Edits to a nanobody modelled against a VapC family toxin

The starting design was a 113-residue nanobody (VHH) that sat against a largely helical surface of its target, a type II toxin-antitoxin system VapC family toxin from a Rubrobacteraceae bacterium. All structures and outcomes described here were computed predictions, not measurements.

Target sequence: MSADAGGAAQASGPTVIDASAVLAWLRDEPGSDTVAGRLDGSFLSAVNLSEVLQKHLAVGTLSGPEAAGFAGDLASLGLSVVPFREREAALAAVLWDETRRLGLGLADRACMATAVGFGLPALTADRPWAEVEWKGLSVELIR

Starting nanobody sequence: DVQLQASGGGSVQAGGSLRLSCVASQNINSFKFMGWYRQVPGSQRERVALILGQSGFYAGSVEGRFTISRDNAKNSIYLQMNNLKPEDSAVYYCRAKGSGSYWGQGTQVTVSS

Predicted complex (target, then binder):
Amino acid sequence: MSADAGGAAQASGPTVIDASAVLAWLRDEPGSDTVAGRLDGSFLSAVNLSEVLQKHLAVGTLSGPEAAGFAGDLASLGLSVVPFREREAALAAVLWDETRRLGLGLADRACMATAVGFGLPALTADRPWAEVEWKGLSVELIR
Amino acid sequence: DVQLQASGGGSVQAGGSLRLSCVASQNINSFKFMGWYRQVPGSQRERVALILGQSGFYAGSVEGRFTISRDNAKNSIYLQMNNLKPEDSAVYYCRAKGSGSYWGQGTQVTVSS
């Protein structure tokens, strides 16, 4: 057991996880263990699921049938895929002014909107997210 | 207790192939995921492949060269390692994650140039 290795308290509890964090976990990139510890009880927007799937379809590591079943595989780990609906769409549009100069696109704002709507932090590997100032948005970086 | 039996290691020249096997003492459908890890002396154990359901995911250093698969009827997972490089030399371990984490004993892979 290597608790307290860094001396800082480790964040816990549910999050809304973006595609970059899920990819880091799947590929064992820096921050992978942080993501692994947050999967159970957390959420993933269907928009960000599409990003994860598309990347693996493009490189051939997933087939179409495997991609179709992936949400169920995530659910078995406690990570729930949630729909992108009118409420998320509206908030993602409102978030545009605070995110456009950082190069953050619709998929990033879908994750943020989902996090705000759930009252949960957004978990990401993408450092520019930490610069977004928005009431009700809390951002946690995995690395 | 869950037991994992890893096999299939050996020595091979660079460019060659090996297939590792890991047999579980119980039904592998009961695990949340399984994977293959490797360790070089003096380094931390690193994950090279993860299988979640039927889907394989890989570290960048092995993507395109390694393939993880499972056979539920044999309670086994496999790692097909192609185009092996000397830096792939390590002890390889299989892992199953359920309520706890279970590890097999290591199998040595040695790739000579």

Residues were numbered sequentially along each chain, not by an antibody scheme. In the nanobody's CDR2, Leu50 rested on target Trp25, Leu52 on target Phe70, Asp73 and Leu77, Phe57 on target Leu26, His56 and Phe70, and Tyr58 on target Thr61. In its framework, Arg47 hydrogen-bonded to the backbone of target Trp25 and Leu26, and lay against target Asp28, bonding to it through its own backbone. Framework Glu63 formed a salt bridge with target Arg27. Each step edited the running best and was compared with it.

Step 1 introduced p.Phe33Trp in CDR1 and was predicted to strengthen binding. The phenylalanine had only grazed target Leu77, whereas the tryptophan brushed both Leu77 and Trp25. Reaching toward the target's indole ring may have helped, although such light contacts offered only a partial explanation. This variant became the running best.

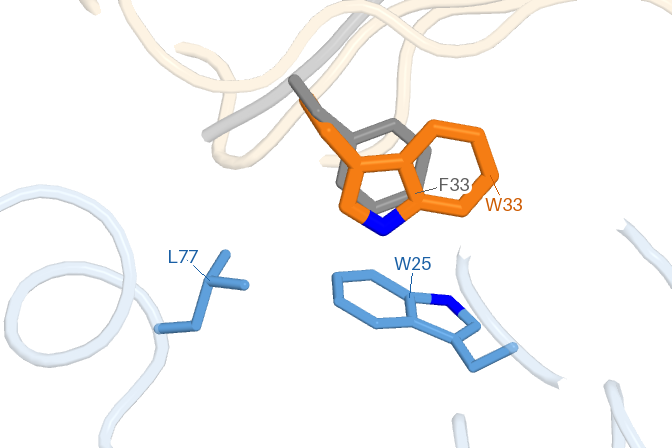
The p.Phe33Trp edit beside target Trp25 and Leu77, with the old side chain in gray, the new one in orange and target residues in blue. Dashes in these pictures mark polar contacts in a single prediction; the discussion ignores those that don't recur across predictions.

Step 2 made p.Leu50Ile in CDR2, which ranked far lower. In the running best, Leu50 lay against both target Trp25 and Leu26, but isoleucine kept only Trp25. Binder Lys32 also lost its packing against target Leu77. Since the two isomers are similarly hydrophobic, shape probably mattered, with branching close to the backbone suiting this spot poorly.

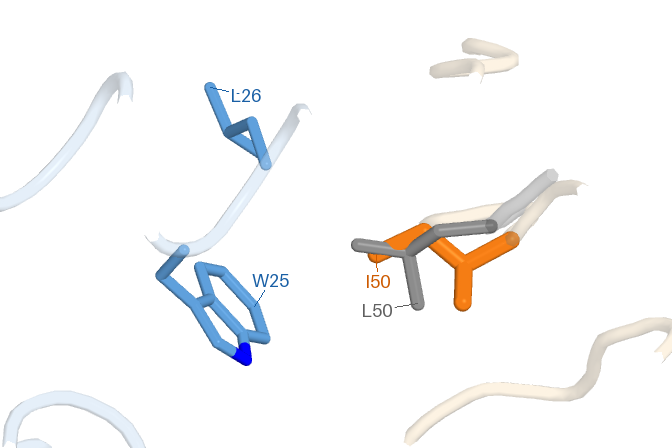
The p.Leu50Ile edit with target Trp25 and Leu26.

Step 3 combined p.Phe57Leu and p.Ala59Val in CDR2, and the variant was predicted to bind much worse. Binder Phe57 had bridged target Leu26, His56 and Phe70, while binder Ala59 had just reached target Arg27. The variant could not be placed reliably on the target, so its contacts were unknown. Either the missing ring or the added bulk at position 59 could have been responsible.

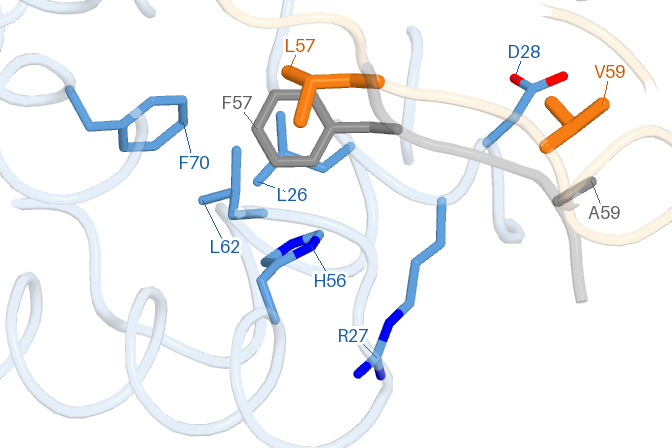
The p.Phe57Leu and p.Ala59Val edits with target Leu26, Arg27, Asp28, His56, Leu62 and Phe70.

In step 4, p.Leu52Tyr with p.Phe57Val scored far below the running best. The nanobody adopted a different pose, in which Tyr52 hydrogen-bonded to target Asp73 and lay against it and Leu62, Glu66 and Phe70, leaving Leu77. Binder Val57 met target Thr61 instead of the residues the phenylalanine had covered. The new polar contact apparently did not make up for the original hydrophobic fit.

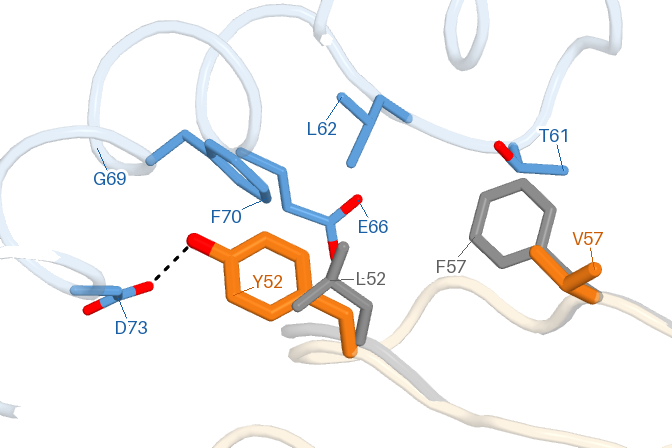
The p.Leu52Tyr and p.Phe57Val edits with target Thr61, Leu62, Glu66, Phe70 and Asp73, the old binder laid onto the new pose.

Step 5 paired p.Leu50Gly with p.Gly53Ala in CDR2 and was predicted to weaken binding greatly. No dependable pose emerged. Glycine removed the binder side chain that had covered target Trp25 and Leu26, while alanine added a methyl group where binder Gly53 had skimmed target Asp73. Lost hydrophobic packing was a plausible cause, though the edits were not separated.

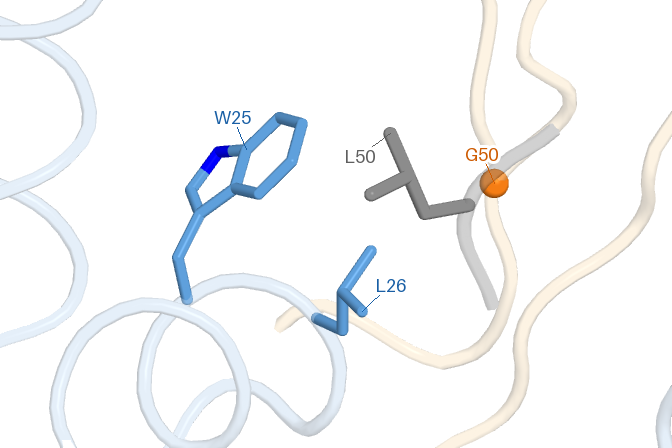
The p.Leu50Gly edit with target Trp25 and Leu26.

The edits of step 6, p.Ser55Glu and p.Tyr58Ser in CDR2, ranked much lower. Binder Ser55 had lightly touched target Leu62, Glu66, Phe70 and Asp73, and the glutamate pressed on Leu62 and Phe70. Binder Ser58 gave up target Thr61 and only grazed Arg27. Binder Gly60 gained a backbone-to-backbone hydrogen bond with target Arg27, but binder Arg47 lost its bonds to target Leu26 and Asp28, and binder Leu50 came off that same leucine. The disturbance thus extended beyond the edited residues.

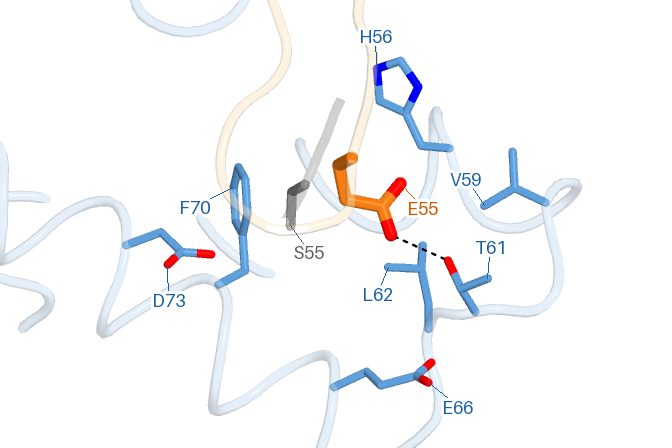
The p.Ser55Glu edit with target His56, Val59, Thr61, Leu62, Glu66, Phe70 and Asp73.

For step 7, p.Gln54Lys and p.Gly56Ser were made in CDR2, and predicted binding weakened sharply. Binder Lys54 brushed target Glu66, as the glutamine had, and also Asp73, without forming a salt bridge to either. Binder Ser56 kept the glycine's faint contact with target Thr61. These small differences did not explain the result, though the loop may have depended on glycine's backbone freedom.

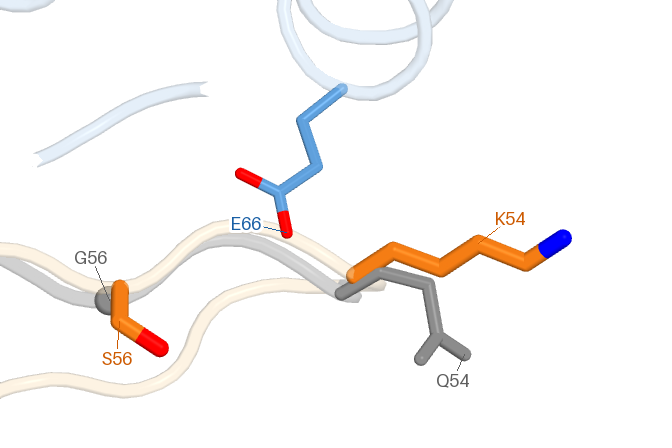
The p.Gln54Lys and p.Gly56Ser edits with target Glu66.

Step 8, p.Ser55Arg with p.Phe57Leu, scored far below the running best and gave no trustworthy pose. Arginine might in principle pair with target Glu66 or Asp73, but it is much bulkier than the serine it replaced. As in step 3, the binder also lacked the ring that had spanned target Leu26, His56 and Phe70, which cast suspicion on that shared edit.

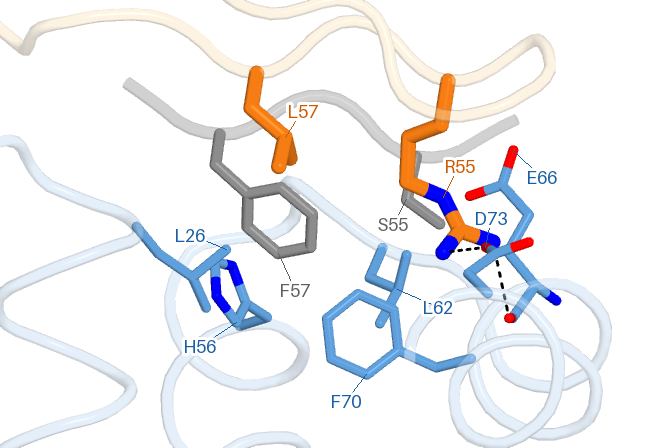
The p.Ser55Arg and p.Phe57Leu edits with target Leu26, His56, Leu62, Glu66, Phe70 and Asp73.

Step 9 made p.Tyr58Ile, and the design was predicted to bind far worse. The tyrosine had rested on target Thr61, whereas isoleucine made only glancing contact with target Arg27. Binder Phe57 picked up target Leu62, to no net benefit. This single edit suggested that a hydrophobic side chain was not enough at position 58, and that tyrosine's reach to the threonine mattered.

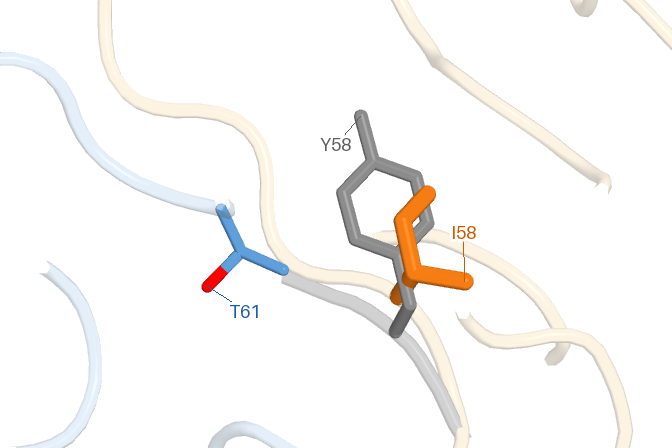
The p.Tyr58Ile edit with target Thr61.

In step 10, p.Lys32Ser in CDR1 ranked far lower. Binder Lys32 had leaned on target Leu77, while the short serine merely skimmed target Ser76 and Leu77. Lysine carries a long hydrocarbon stretch beneath its charge, and this probably served as a hydrophobic cover for the leucine.

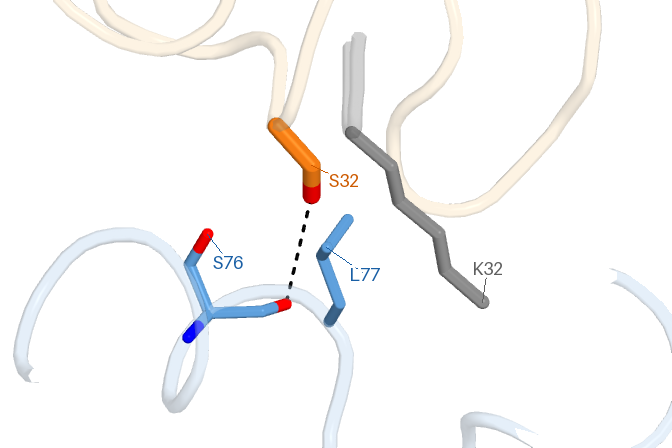
The p.Lys32Ser edit with target Ser76 and Leu77.

Step 11 brought together p.Ser55Asn and p.Tyr58Trp and was predicted to weaken binding substantially. Binder Asn55 lay against target Leu62, Glu66 and Phe70, hydrogen-bonding to Asp73 and to the backbone of Glu66. Binder Trp58 retained target Thr61, but the salt bridge between binder Glu63 and target Arg27 disappeared. That loss may have outweighed the new bonds, and it could not be assigned to either edit.

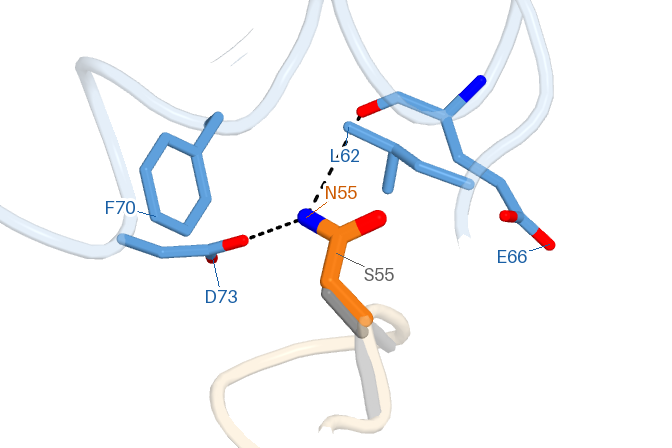
The p.Ser55Asn edit with target Leu62, Glu66, Phe70 and Asp73.

Step 12 made p.Ser55Glu alone, which scored well below the running best. The glutamate lay against target Leu62 and Glu66 and brought its negative charge close to target Asp73. Repulsion probably contributed, and this edit could by itself have accounted for the decline in step 6. Every variant with a larger residue here had fared badly, whatever its charge, so limited room was also possible.

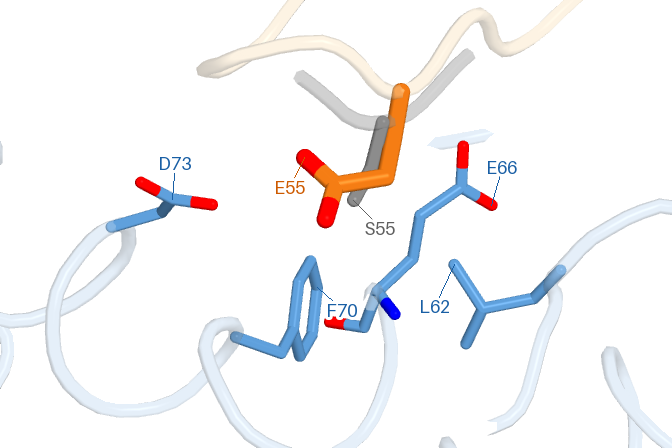
The p.Ser55Glu edit with target Leu62, Glu66, Phe70 and Asp73.

With p.Phe57Ala, in step 13, the nanobody was predicted to bind much worse. Its position on the target became uncertain, as a methyl group could hardly span target Leu26, His56 and Phe70. Because nothing else was changed, this was direct support for the phenylalanine as an anchor, consistent with the earlier leucine and valine variants.

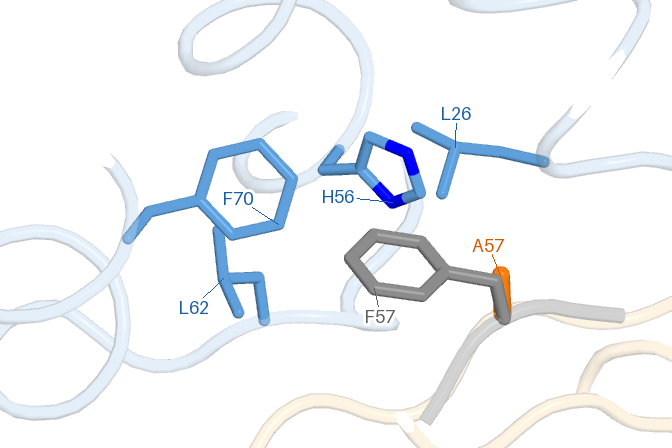
The p.Phe57Ala edit with target Leu26, His56, Leu62 and Phe70.

Step 14 introduced p.Leu50Val and ranked far lower. The shorter valine lost target Trp25 and scarcely reached Leu26. Binder Trp33 settled onto target Trp25 and binder Phe57 onto target Leu62, but binder Lys32 again lost its hold on target Leu77. As with isoleucine, a side chain branched near the backbone seemed unable to reproduce leucine's fit.

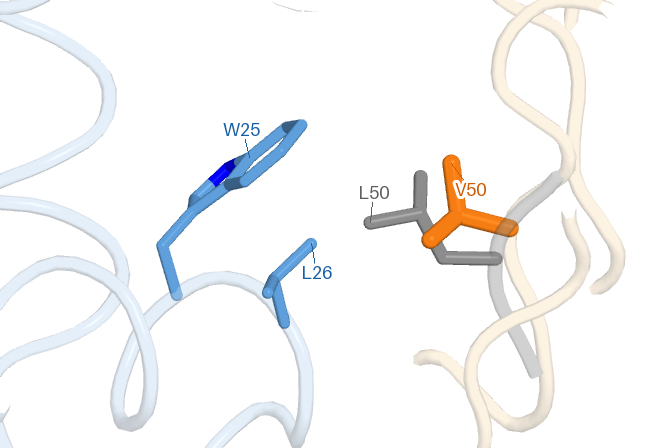
The p.Leu50Val edit with target Trp25 and Leu26.

Step 15 combined p.Leu52Tyr with p.Tyr58Gln, which was predicted to weaken binding markedly. The pose shifted, and binder Tyr52 left target Leu77 to lie against Leu62, Glu66, Phe70 and Asp73, hydrogen-bonding to Asp73 and the backbone of Glu66 and Phe70. Binder Gln58 lost target Thr61 and only brushed Arg27. Binder Trp33 gained packing on target Trp25 and Leu26, but binder Lys32 moved from target Leu77 to Asp73, and binder Arg47 let go of target Asp28. Both Tyr52 variants had changed pose, hinting that the ring did not fit leucine's place, although each carried a second edit.

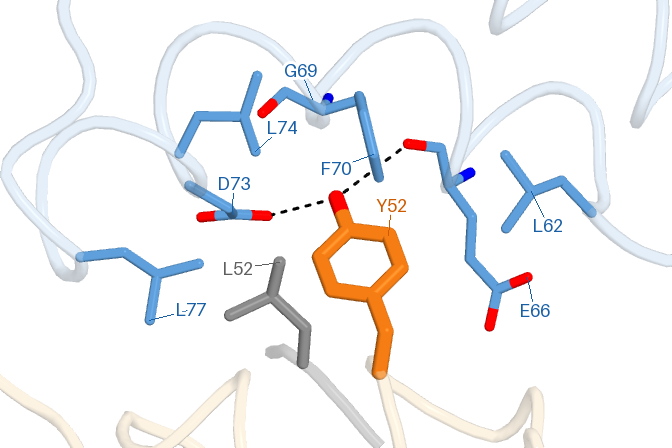
The p.Leu52Tyr edit with target Leu62, Glu66, Gly69, Phe70, Asp73, Leu74 and Leu77.

In step 16, p.Leu50Tyr together with p.Phe57Leu scored far below the running best. No reliable pose was obtained. Both original binder residues had rested on target Leu26, and adding a ring at position 50 did not compensate for removing one at 57. Since every Leu57 variant had behaved this way, little could be inferred about the tyrosine itself.

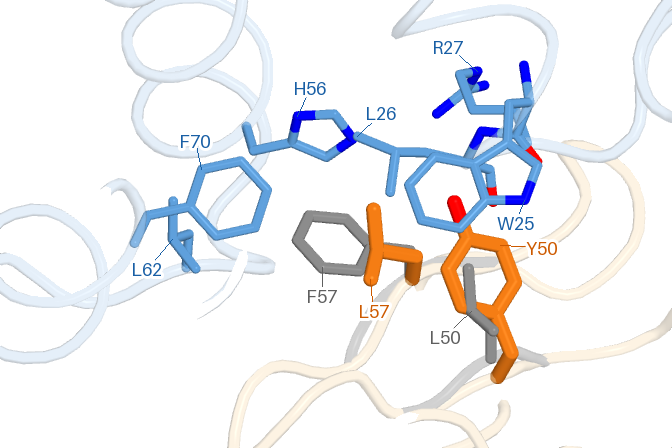
The p.Phe57Leu and p.Leu50Tyr edits with target Trp25, Leu26, Arg27, His56, Leu62 and Phe70, the variant laid onto the earlier design's pose.

Step 17 paired p.Trp33Tyr with p.Gln54Ser, and the variant was predicted to bind better. Where binder Trp33 had only brushed target Trp25 and Leu77, the tyrosine sat firmly against Trp25. Binder Ser54 kept the glutamine's light touch on target Glu66. Closer aromatic packing was a plausible explanation, but neither edit was made alone, so neither could be credited. Both were carried forward.

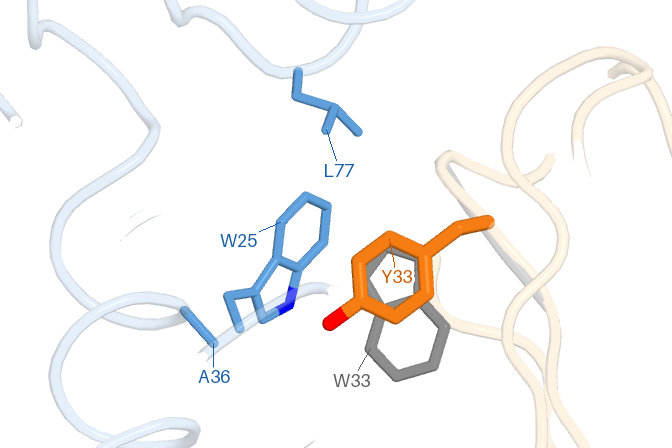
The p.Trp33Tyr edit with target Trp25, Ala36 and Leu77.

This variant was the overall best. It differed from the start by p.Phe33Tyr and p.Gln54Ser, ranked far higher and had a confidently predicted interface. The starting contacts were preserved, and binder Leu52 also rested on target Trp25 and binder Glu63 on target Thr61.

Final nanobody sequence: DVQLQASGGGSVQAGGSLRLSCVASQNINSFKYMGWYRQVPGSQRERVALILGSSGFYAGSVEGRFTISRDNAKNSIYLQMNNLKPEDSAVYYCRAKGSGSYWGQGTQVTVSS

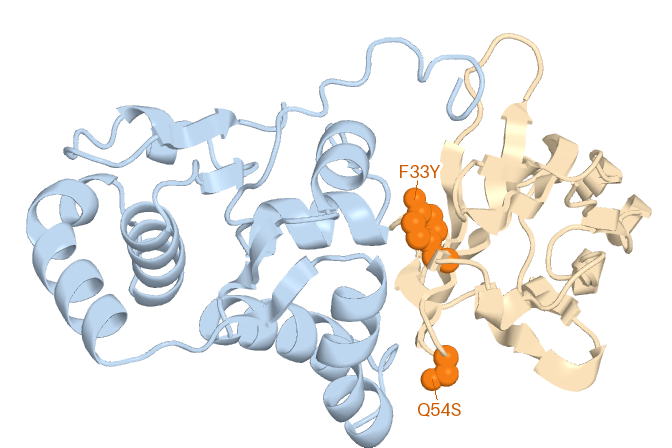
The final complex, with the target in pale blue, the binder in pale orange and side chains differing from the start as orange spheres.

Overall, the predictions favored close hydrophobic coverage of target Trp25, Leu26, Phe70 and Leu77. On the binder, this meant a phenylalanine ring at 57, leucine at 50 and, less certainly, leucine at 52. They also favored tyrosine at 33 against target Trp25, the long lysine at 32 over target Leu77, and tyrosine at 58 on target Thr61. Small, neutral residues at binder positions 54 to 56 accompanied the best result. Framework Arg47 and Glu63, never edited, supplied the polar links to target residues 25 to 28.

The predictions disfavored shrinking binder residue 57, placing isoleucine or valine at 50, shortening 32 or 58, and putting a negative charge at 55 beside target Asp73. New hydrogen bonds around target Glu66 and Asp73 brought no predicted gain in variants that gave up existing packing or framework contacts.